# Changing a nanobody's side chains against a DUF7716 protein

An aspartate sits in a loop just beyond a helix of the DUF7716 domain-containing protein from *Paracoccus siganidrum*, offering a binder both a negative charge and a backbone carbonyl. The structures and outcomes described here were computed, not measured.

Target sequence: MMTLRKALDQFEDLTWSDAIFIDRRQPINMDTVCLIHDPDDVEDEKVDLPDVAIELGFDYLMDVQSLQSICLNMREQMPDAKVEDIFRAFLFYLKNDAFIVIQ

Starting nanobody (VHH): QVQLQESGGGLVQAGGSLRLSCAASGRRFSYSRVGWFRQAPGKEREFVATISHLNGITYYTDSVKGRFTISRDNAKNTVYLQMNSLKPDDTAVYYCAATPHALGDYSPGGGYSYWGQGTQVTVSS

Backbone model:
């Protein structure tokens, strides 16, 4: 597990076939604890969540491939984007179901 | 793998209503984006509506806004398209499609990995 800050800062290193799971009962911020895990790593094919996510009380947030696309979109608009800028783009997408537009 | 089955199509008079259902089997339906598309004879398949698994936000193509409503019932693994005030121009084969990706993709056939076989909707004048 890692913080959302670390996941966004190192988004290129994340495994594209993984998904991000978090405690959806808590506000999302840069200190949010993320489980980044294969969403198909389940023992019972009738269950939508990996056992580790269930045990933590974590729920599905987003696939890594989509997170990476959001981060890349922000970096294309602002080549010197810091992790704080990437986080704003990520929150914007979660809220608006659309990429942030700078300018 | 998600498998999708549409139902609820049929013949209806202009001004009438239909409700389409997209029933899913298999894993990951609750965190798949679901969209409805349609294809009229001789035309390309076009986007109709989508509902995000991320936050439940819905999008509609301009020609159906205010008339169609997409909704989701995760307990039944089903997405619905309520179609009101139907017009002859709504005549098409309607397809549901799903993707685990959060990206909003309104392009015909783009970004969606799993497709149903379609259900015919015919609106008579």
């Amino acid at each position: 597990m890692m913080t959302l800050r670390k996941a966004l800062d190192q988004f290129e290193d994340l495994t594209w076939s993984d998904a991000i799971f978090i405690d959806r009962r808590q506000p999302i911020n840069m200190d949010t604890v993320c489980l980044i895990h294969d969403p198909d790593d389940v023992e019972d094919e009738k269950v939508d969540l990996p056992d580790v996510a269930i045990e933590l009380g974590f729920d599905y947030l987003m696939d890594v491939q989509s997170l990476q696309s959001i981060c890349l979109n922000m970096r294309e608009q602002m080549p010197d984007a810091k992790v704080e800028d990437i986080f704003r783009a990520f929150l914007f997408y979660l809220k608006n179901d659309a990429f942030i537009v700078i300018q | 793998q998600v498998q999708l089955q549409e139902s609820g199509g049929g013949l209806v008079q202009a001004g009438g209503s239909l409700r389409l259902s997209c029933a899913a089997s298999g894993r990951r339906f609750s965190y798949s984006r679901v969209g409805w598309f349609r294809q009229a004879p001789g035309k390309e398949r076009e986007f109709v509506a989508t509902i995000s698994h991320l936050n439940g936000i819905t999008y509609y193509t301009d020609s159906v806004k205010g008339r169609f409503t997409i909704s989701r019932d995760n307990a039944k693994n089903t997405v619905y398209l309520q179609m009101n005030s139907l017009k002859p121009d709504d005549t098409a084969v309607y397809y549901c499609a799903a993707t685990p990706h959060a990206l909003g993709d309104y392009s015909p056939g783009g970004g969606y990995s799993y497709w149903g076989q379609g259900t015919q909707v015919t609106v008579s004048s």

Numbering runs sequentially along each chain, not by an antibody scheme. That aspartate is the target's Asp97, which the starting nanobody approached with CDR1 and CDR2. CDR1 also reached an acidic stretch containing the target's Asp40, Glu45 and Asp48, while CDR3 lay near its Asp63, Ser66 and Tyr93. Every change was made in the nanobody, and each candidate was compared with the working design, the best one up to that point.

## Asn55Gly/Leu103Thr

Asn55Gly in CDR2 and Leu103Thr in CDR3 together gave a predicted loss. Asn55 had hydrogen-bonded to the backbone of target Leu94, and Leu103 had rested against the target's Ser66, Ser69, Tyr93 and Phe99. Glycine has no side chain to form that bond, and threonine offers less nonpolar surface. The candidate could not be placed reliably, and either change may have been responsible.

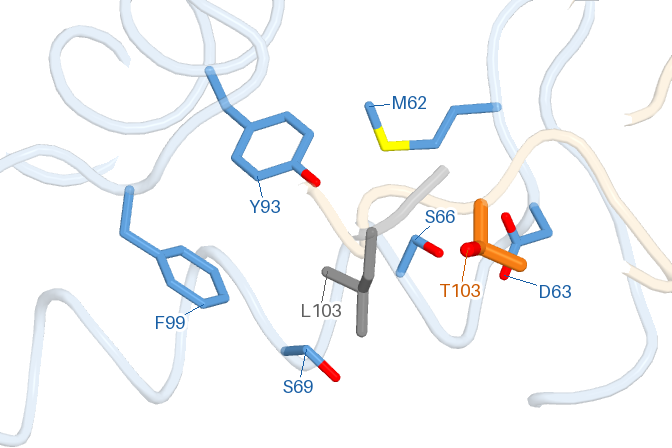
Leu103Thr, overlaid on the earlier pose near target Ser66, Tyr93 and Phe99, with the old side chain gray, the new one orange and target residues blue. Only one of the repeated predictions is pictured each time, with dashes for its possible hydrogen bonds; a bond that most other predictions lack is treated as absent in the text.

## Ile57Glu

The predicted effect of Ile57Glu in CDR2 was negative. Isoleucine had lain against the target's Asn96 and Asp97. With glutamate, the binding arrangement became uncertain, plausibly because a new carboxylate would repel that of Asp97.

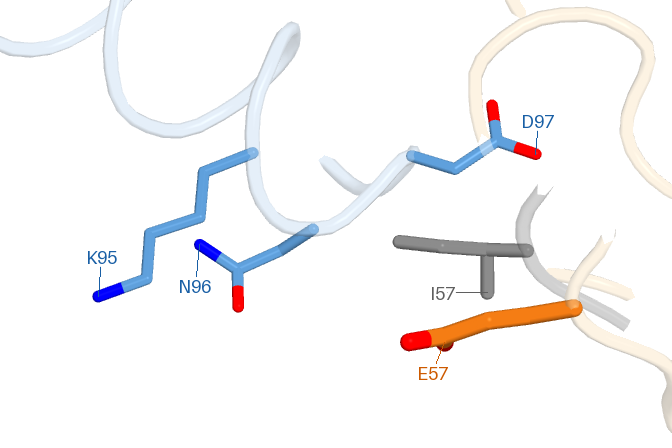
Ile57Glu beside target Lys95, Asn96 and Asp97.

## Asn55Trp

Asn55Trp underperformed in silico. It replaced the small CDR2 amide that bonded to the backbone of target Leu94 with a bulky ring, and no dependable model of the complex emerged. Both candidates lacking Asn55 fared poorly, suggesting that its compact hydrogen-bonding group suited this spot.

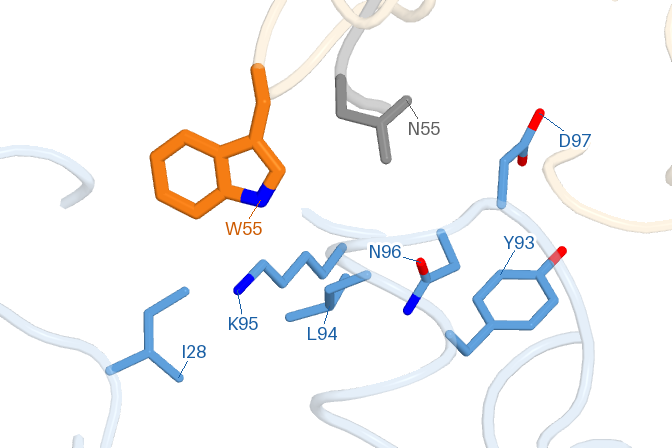
Asn55Trp near target Leu94, Lys95 and Asn96.

## Ala102Val

Ala102Val in CDR3 made essentially no predicted difference. Alanine had touched target Met62 and bonded through its backbone to Asp63, Ser66 and Tyr93. Valine kept only the Ser66 bond but nestled against Ser66 and Tyr93. The nanobody's Ser52 gained a bond to target Asp97, while its Pro100 and Leu103 lost contacts. The exchanges appeared to cancel, and alanine stayed.

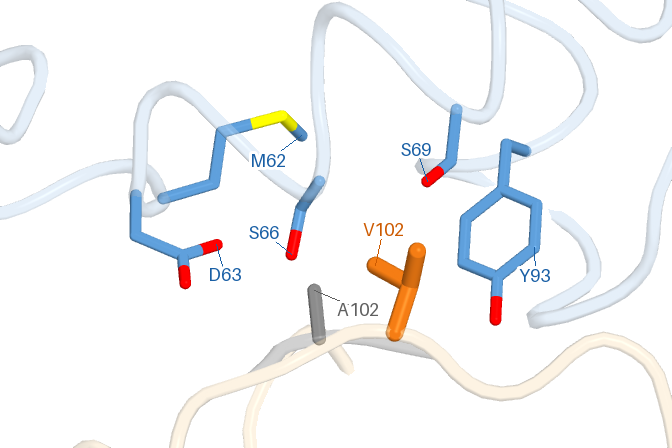
Ala102Val among target Met62, Asp63, Ser66 and Tyr93.

## Arg28Glu

Arg28Glu in CDR1 produced a large predicted loss. Arginine had formed a salt bridge with target Asp40, and its backbone had bonded to target Asp48. The candidate had no trustworthy placement, but reversing the charge probably turned attraction to this acidic stretch into repulsion.

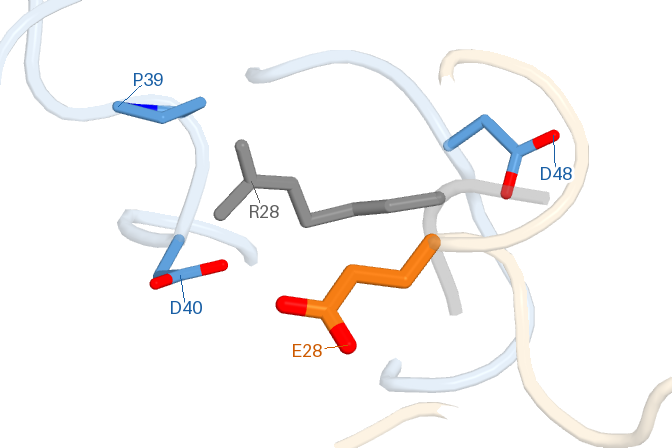
Arg28Glu, overlaid on the earlier pose near target Pro39, Asp40 and Asp48.

## Ser52Gly

Ser52Gly in CDR2 was predicted to stabilize the complex. Serine and glycine both only grazed target Asp97, so the differences lay elsewhere. The nanobody's Arg33 gained a bond to the Asp97 backbone and its Ala102 settled against target Ser66 and Tyr93, although its Arg28, Leu54 and Ile57 gave up contacts. Removing the side chain may have given CDR2 room to fit around Asp97. This candidate became the working design.

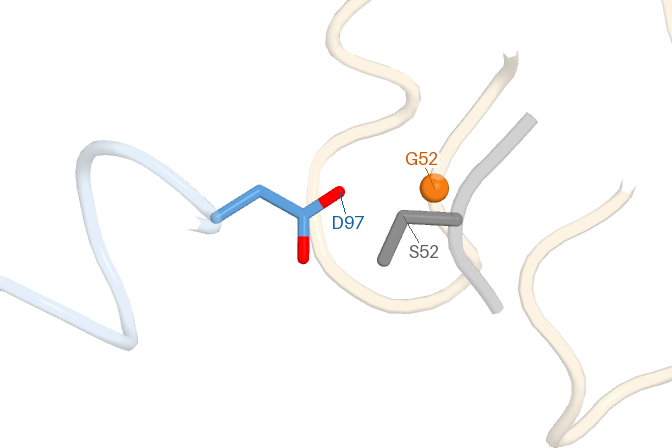
Ser52Gly next to target Asp97.

## Arg33Trp

With Arg33Trp in CDR1, the nanobody was a much poorer predicted binder. Arginine had engaged both the charge and the backbone of target Asp97 and had hydrogen-bonded to target Tyr93. A rigid, neutral indole could hardly reproduce that network, which may explain why the candidate's position on the target was left in doubt.

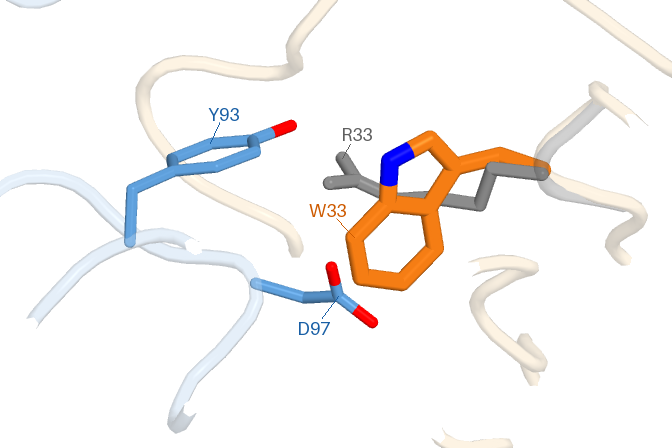
Arg33Trp facing target Tyr93 and Asp97.

## Thr99Asn

Thr99Asn in CDR3 had a strongly negative predicted effect. Threonine had made no consistent contact with the target, and the asparagine version yielded no convincing complex. Contacts did not explain this result, though Thr99 may have supported the loop's shape.

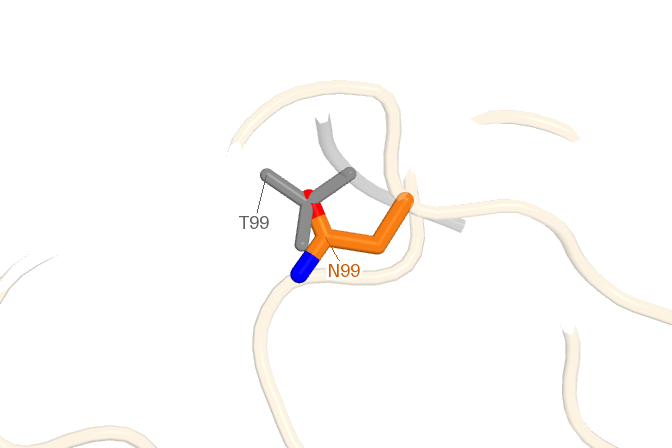
Thr99Asn, with no target residue close enough to draw.

## Tyr31Arg

Tyr31Arg in CDR1 produced a large predicted gain. Tyrosine had bonded to the backbone of target Asp48 and leaned on Asp48 and Tyr60. Arginine preserved the backbone bond and the Tyr60 contact while adding a salt bridge to Asp48.

Nearby, the nanobody's Arg27 also paired with Asp48, releasing the target's Pro39, Val42 and Val47, and its Arg28 picked up Pro39 and Asp48. Arginine probably suited the position because it could cover an aromatic ring and match an acid at once. The change joined Ser52Gly in the working design.

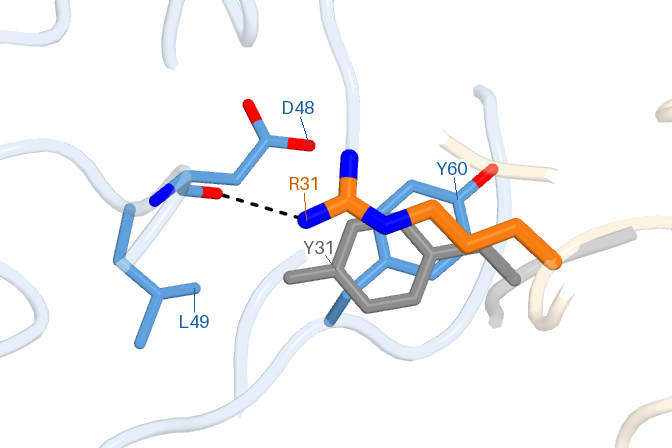
Tyr31Arg beside target Asp48, Leu49 and Tyr60.

## His53Phe

His53Phe in CDR2 was neutral in silico. Either ring only brushed the target's Tyr60, Leu61 and Asp97, so greater hydrophobicity apparently had little surface to act on. Histidine was retained.

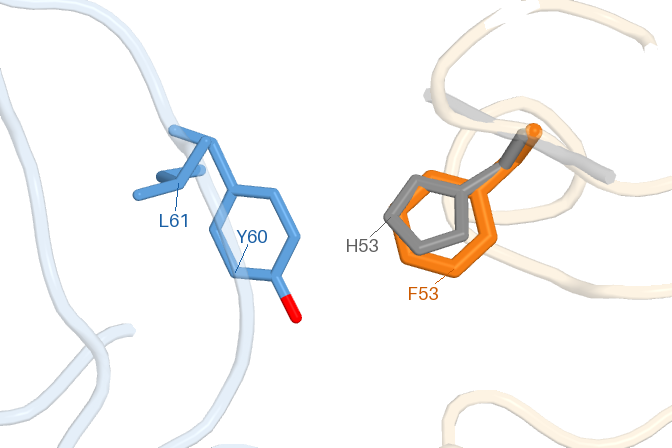
His53Phe near target Tyr60 and Leu61.

## Arg31Phe

Arg31Phe was predicted to destabilize the complex substantially. Phenylalanine still touched the target's Asp48 and Tyr60, but both the salt bridge and the bond to the Asp48 backbone disappeared. The nanobody's Arg27 and Arg28 largely returned to their earlier contacts. Together with the tyrosine result, this suggested that an aromatic ring could fill the space, while positive charge supplied the advantage.

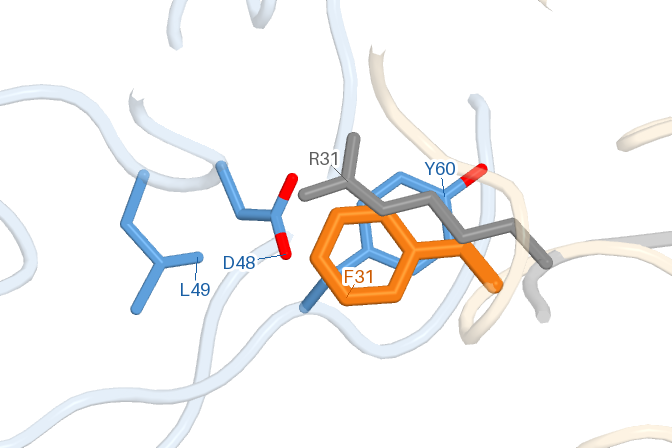
Arg31Phe beside target Asp48, Leu49 and Tyr60.

## Gly56Arg

Gly56Arg in CDR2 underperformed badly in silico. Glycine had been at the fringe of target Asp97, and with arginine the complex could not be modelled with confidence. A nearby acid was evidently not enough to favor positive charge. The loop may have needed a backbone conformation that glycine adopts most easily.

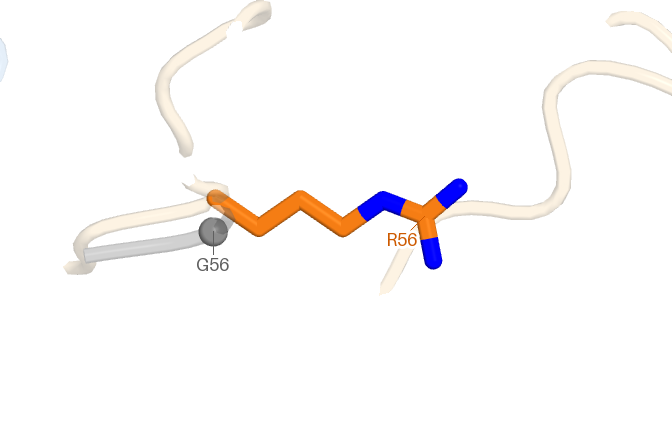
Gly56Arg, with no target residue within drawing range.

## Ser32Met/Ile57Val

The pairing of Ser32Met in CDR1 and Ile57Val in CDR2 gave a predicted gain. Neither serine nor methionine touched the target consistently. Valine kept isoleucine's contacts with target Asn96 and Asp97 and added a bond from its own backbone to Asp97, while the nanobody's Arg27 lost some contact with target Asp48. A smaller nonpolar side chain may have let CDR2 sit closer, but neither change was tested alone. Both entered the working design.

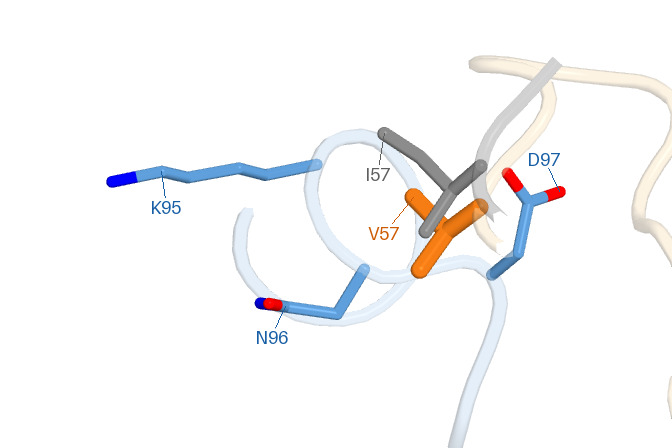
Ile57Val beside target Lys95, Asn96 and Asp97.

## Tyr59Phe/Ala102Leu

Combining Tyr59Phe in CDR2 with Ala102Leu in CDR3 led to a large predicted loss. Tyrosine had bonded to the backbone of target Asn96 and touched Ala98, whereas phenylalanine, lacking the hydroxyl, held no lasting contact. Leucine kept alanine's contacts with the target's Ser66, Tyr93 and Phe99 and reached Ile70, but lost the backbone bond to Ser66.

The nanobody's His101 also lost its bond to target Asp63, and its Leu54 slipped off target Leu61. The missing hydroxyl, crowding by leucine, or both could account for the result.

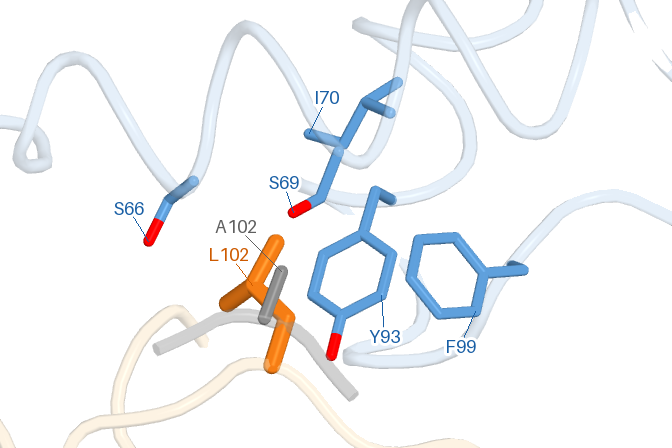
Ala102Leu among target Ser66, Ile70, Tyr93 and Phe99.

## Gly52Leu

The predicted effect of Gly52Leu was strongly negative. Glycine had made only glancing contact with target Asp97, and the leucine candidate found no reliable fit. The order of glycine, then serine, then leucine suggested that this CDR2 position needed to leave space open.

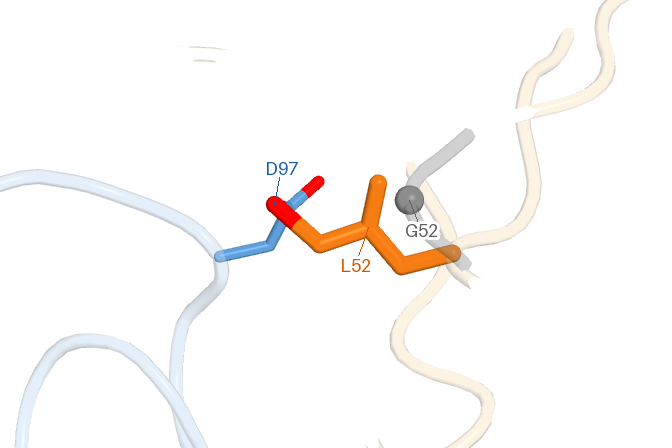
Gly52Leu next to target Asp97.

## Leu54Asp

Leu54Asp made the nanobody a far poorer predicted binder. In CDR2, leucine had covered the target's Leu61, Tyr93 and Leu94 while its backbone bonded to Asp97. Aspartate traded all this for a salt bridge to target Arg24, and the nanobody's His53, Asn55 and Gly56 lost their backbone bonds to Asp97 too. Its Arg33 gained a salt bridge to Asp97 and its Tyr59 a contact with Asn96, but these apparently could not replace the hydrophobic anchor.

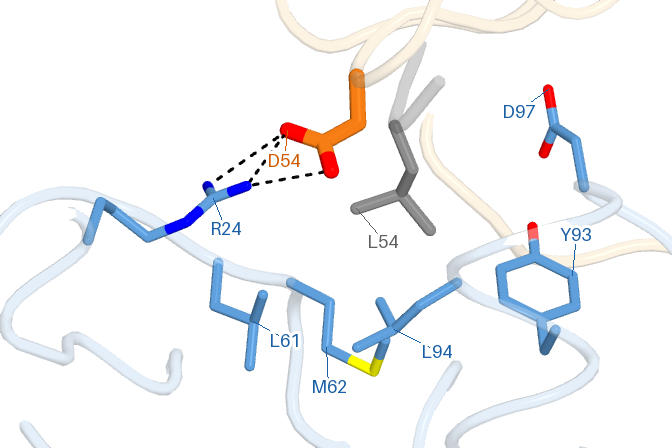
Leu54Asp near target Arg24, Leu61, Tyr93, Leu94 and Asp97.

## Leu54Lys

Leu54Lys brought a large predicted loss. Lysine only skimmed the target's Leu61, Leu94 and Asp97, and the same CDR2 backbone bonds to Asp97 vanished, despite new contacts in CDR1 and CDR3. Since both charges fared poorly, leucine's nonpolar fit probably helped hold the whole loop in place.

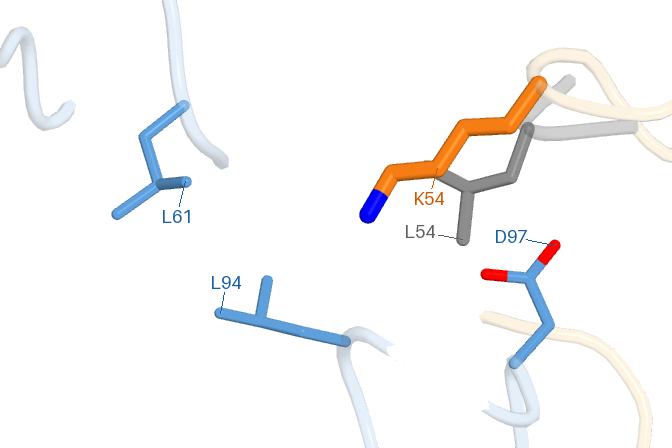
Leu54Lys near target Leu61, Leu94 and Asp97, with the old nanobody overlaid on the new pose.

## The resulting design

The best design carried Tyr31Arg/Ser32Met/Ser52Gly/Ile57Val. It far outperformed the starting nanobody in silico, and its interface was modelled with confidence.

Final sequence: QVQLQESGGGLVQAGGSLRLSCAASGRRFSRMRVGWFRQAPGKEREFVATIGHLNGVTYYTDSVKGRFTISRDNAKNTVYLQMNSLKPDDTAVYYCAATPHALGDYSPGGGYSYWGQGTQVTVSS

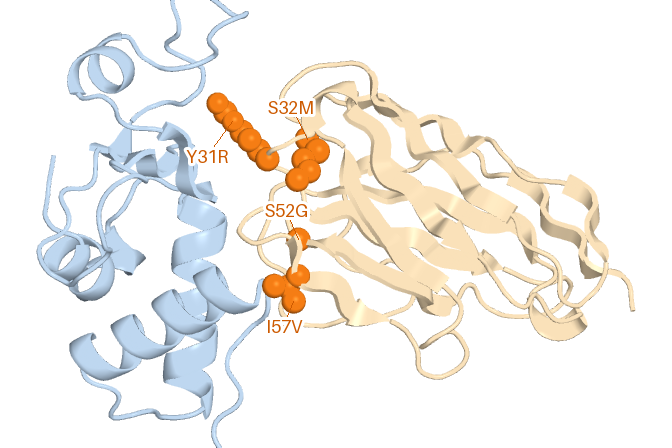
The final complex, with the target pale blue, the nanobody pale orange and the side chains that differ from the start as orange spheres.

## What this target wants from a binder

The predictions favored positive charge against the target's Asp40, Glu45 and Asp48, supplied by the nanobody's Arg27, Arg28 and Arg31. Arginine at 31 did better than either aromatic residue, and glutamate at 28 was strongly disfavored.

Around target Asp97, they favored a close-fitting CDR2 whose backbone, from His53 through Val57, provided hydrogen bonds. That arrangement went with glycine at 52 and 56, asparagine at 55 and a modest nonpolar residue at 57. The nanobody's Arg33 and Tyr59 secured the adjoining target backbone, and its Leu54 covered the hydrophobic patch of target Leu61, Tyr93 and Leu94.

In CDR3, His101 bonded to target Asp63 and Gln65, and alanine or valine at 102 fitted against target Ser66 and Tyr93. Thr99 appeared worth keeping even without a direct contact.

The predictions argued against charge at nanobody position 54, an acid at 57, and bulky replacements at 33, 52, 55 or 56. A new salt bridge was favorable when it added to the existing fit, but not when it came at the cost of the hydrophobic anchor and its neighboring backbone bonds.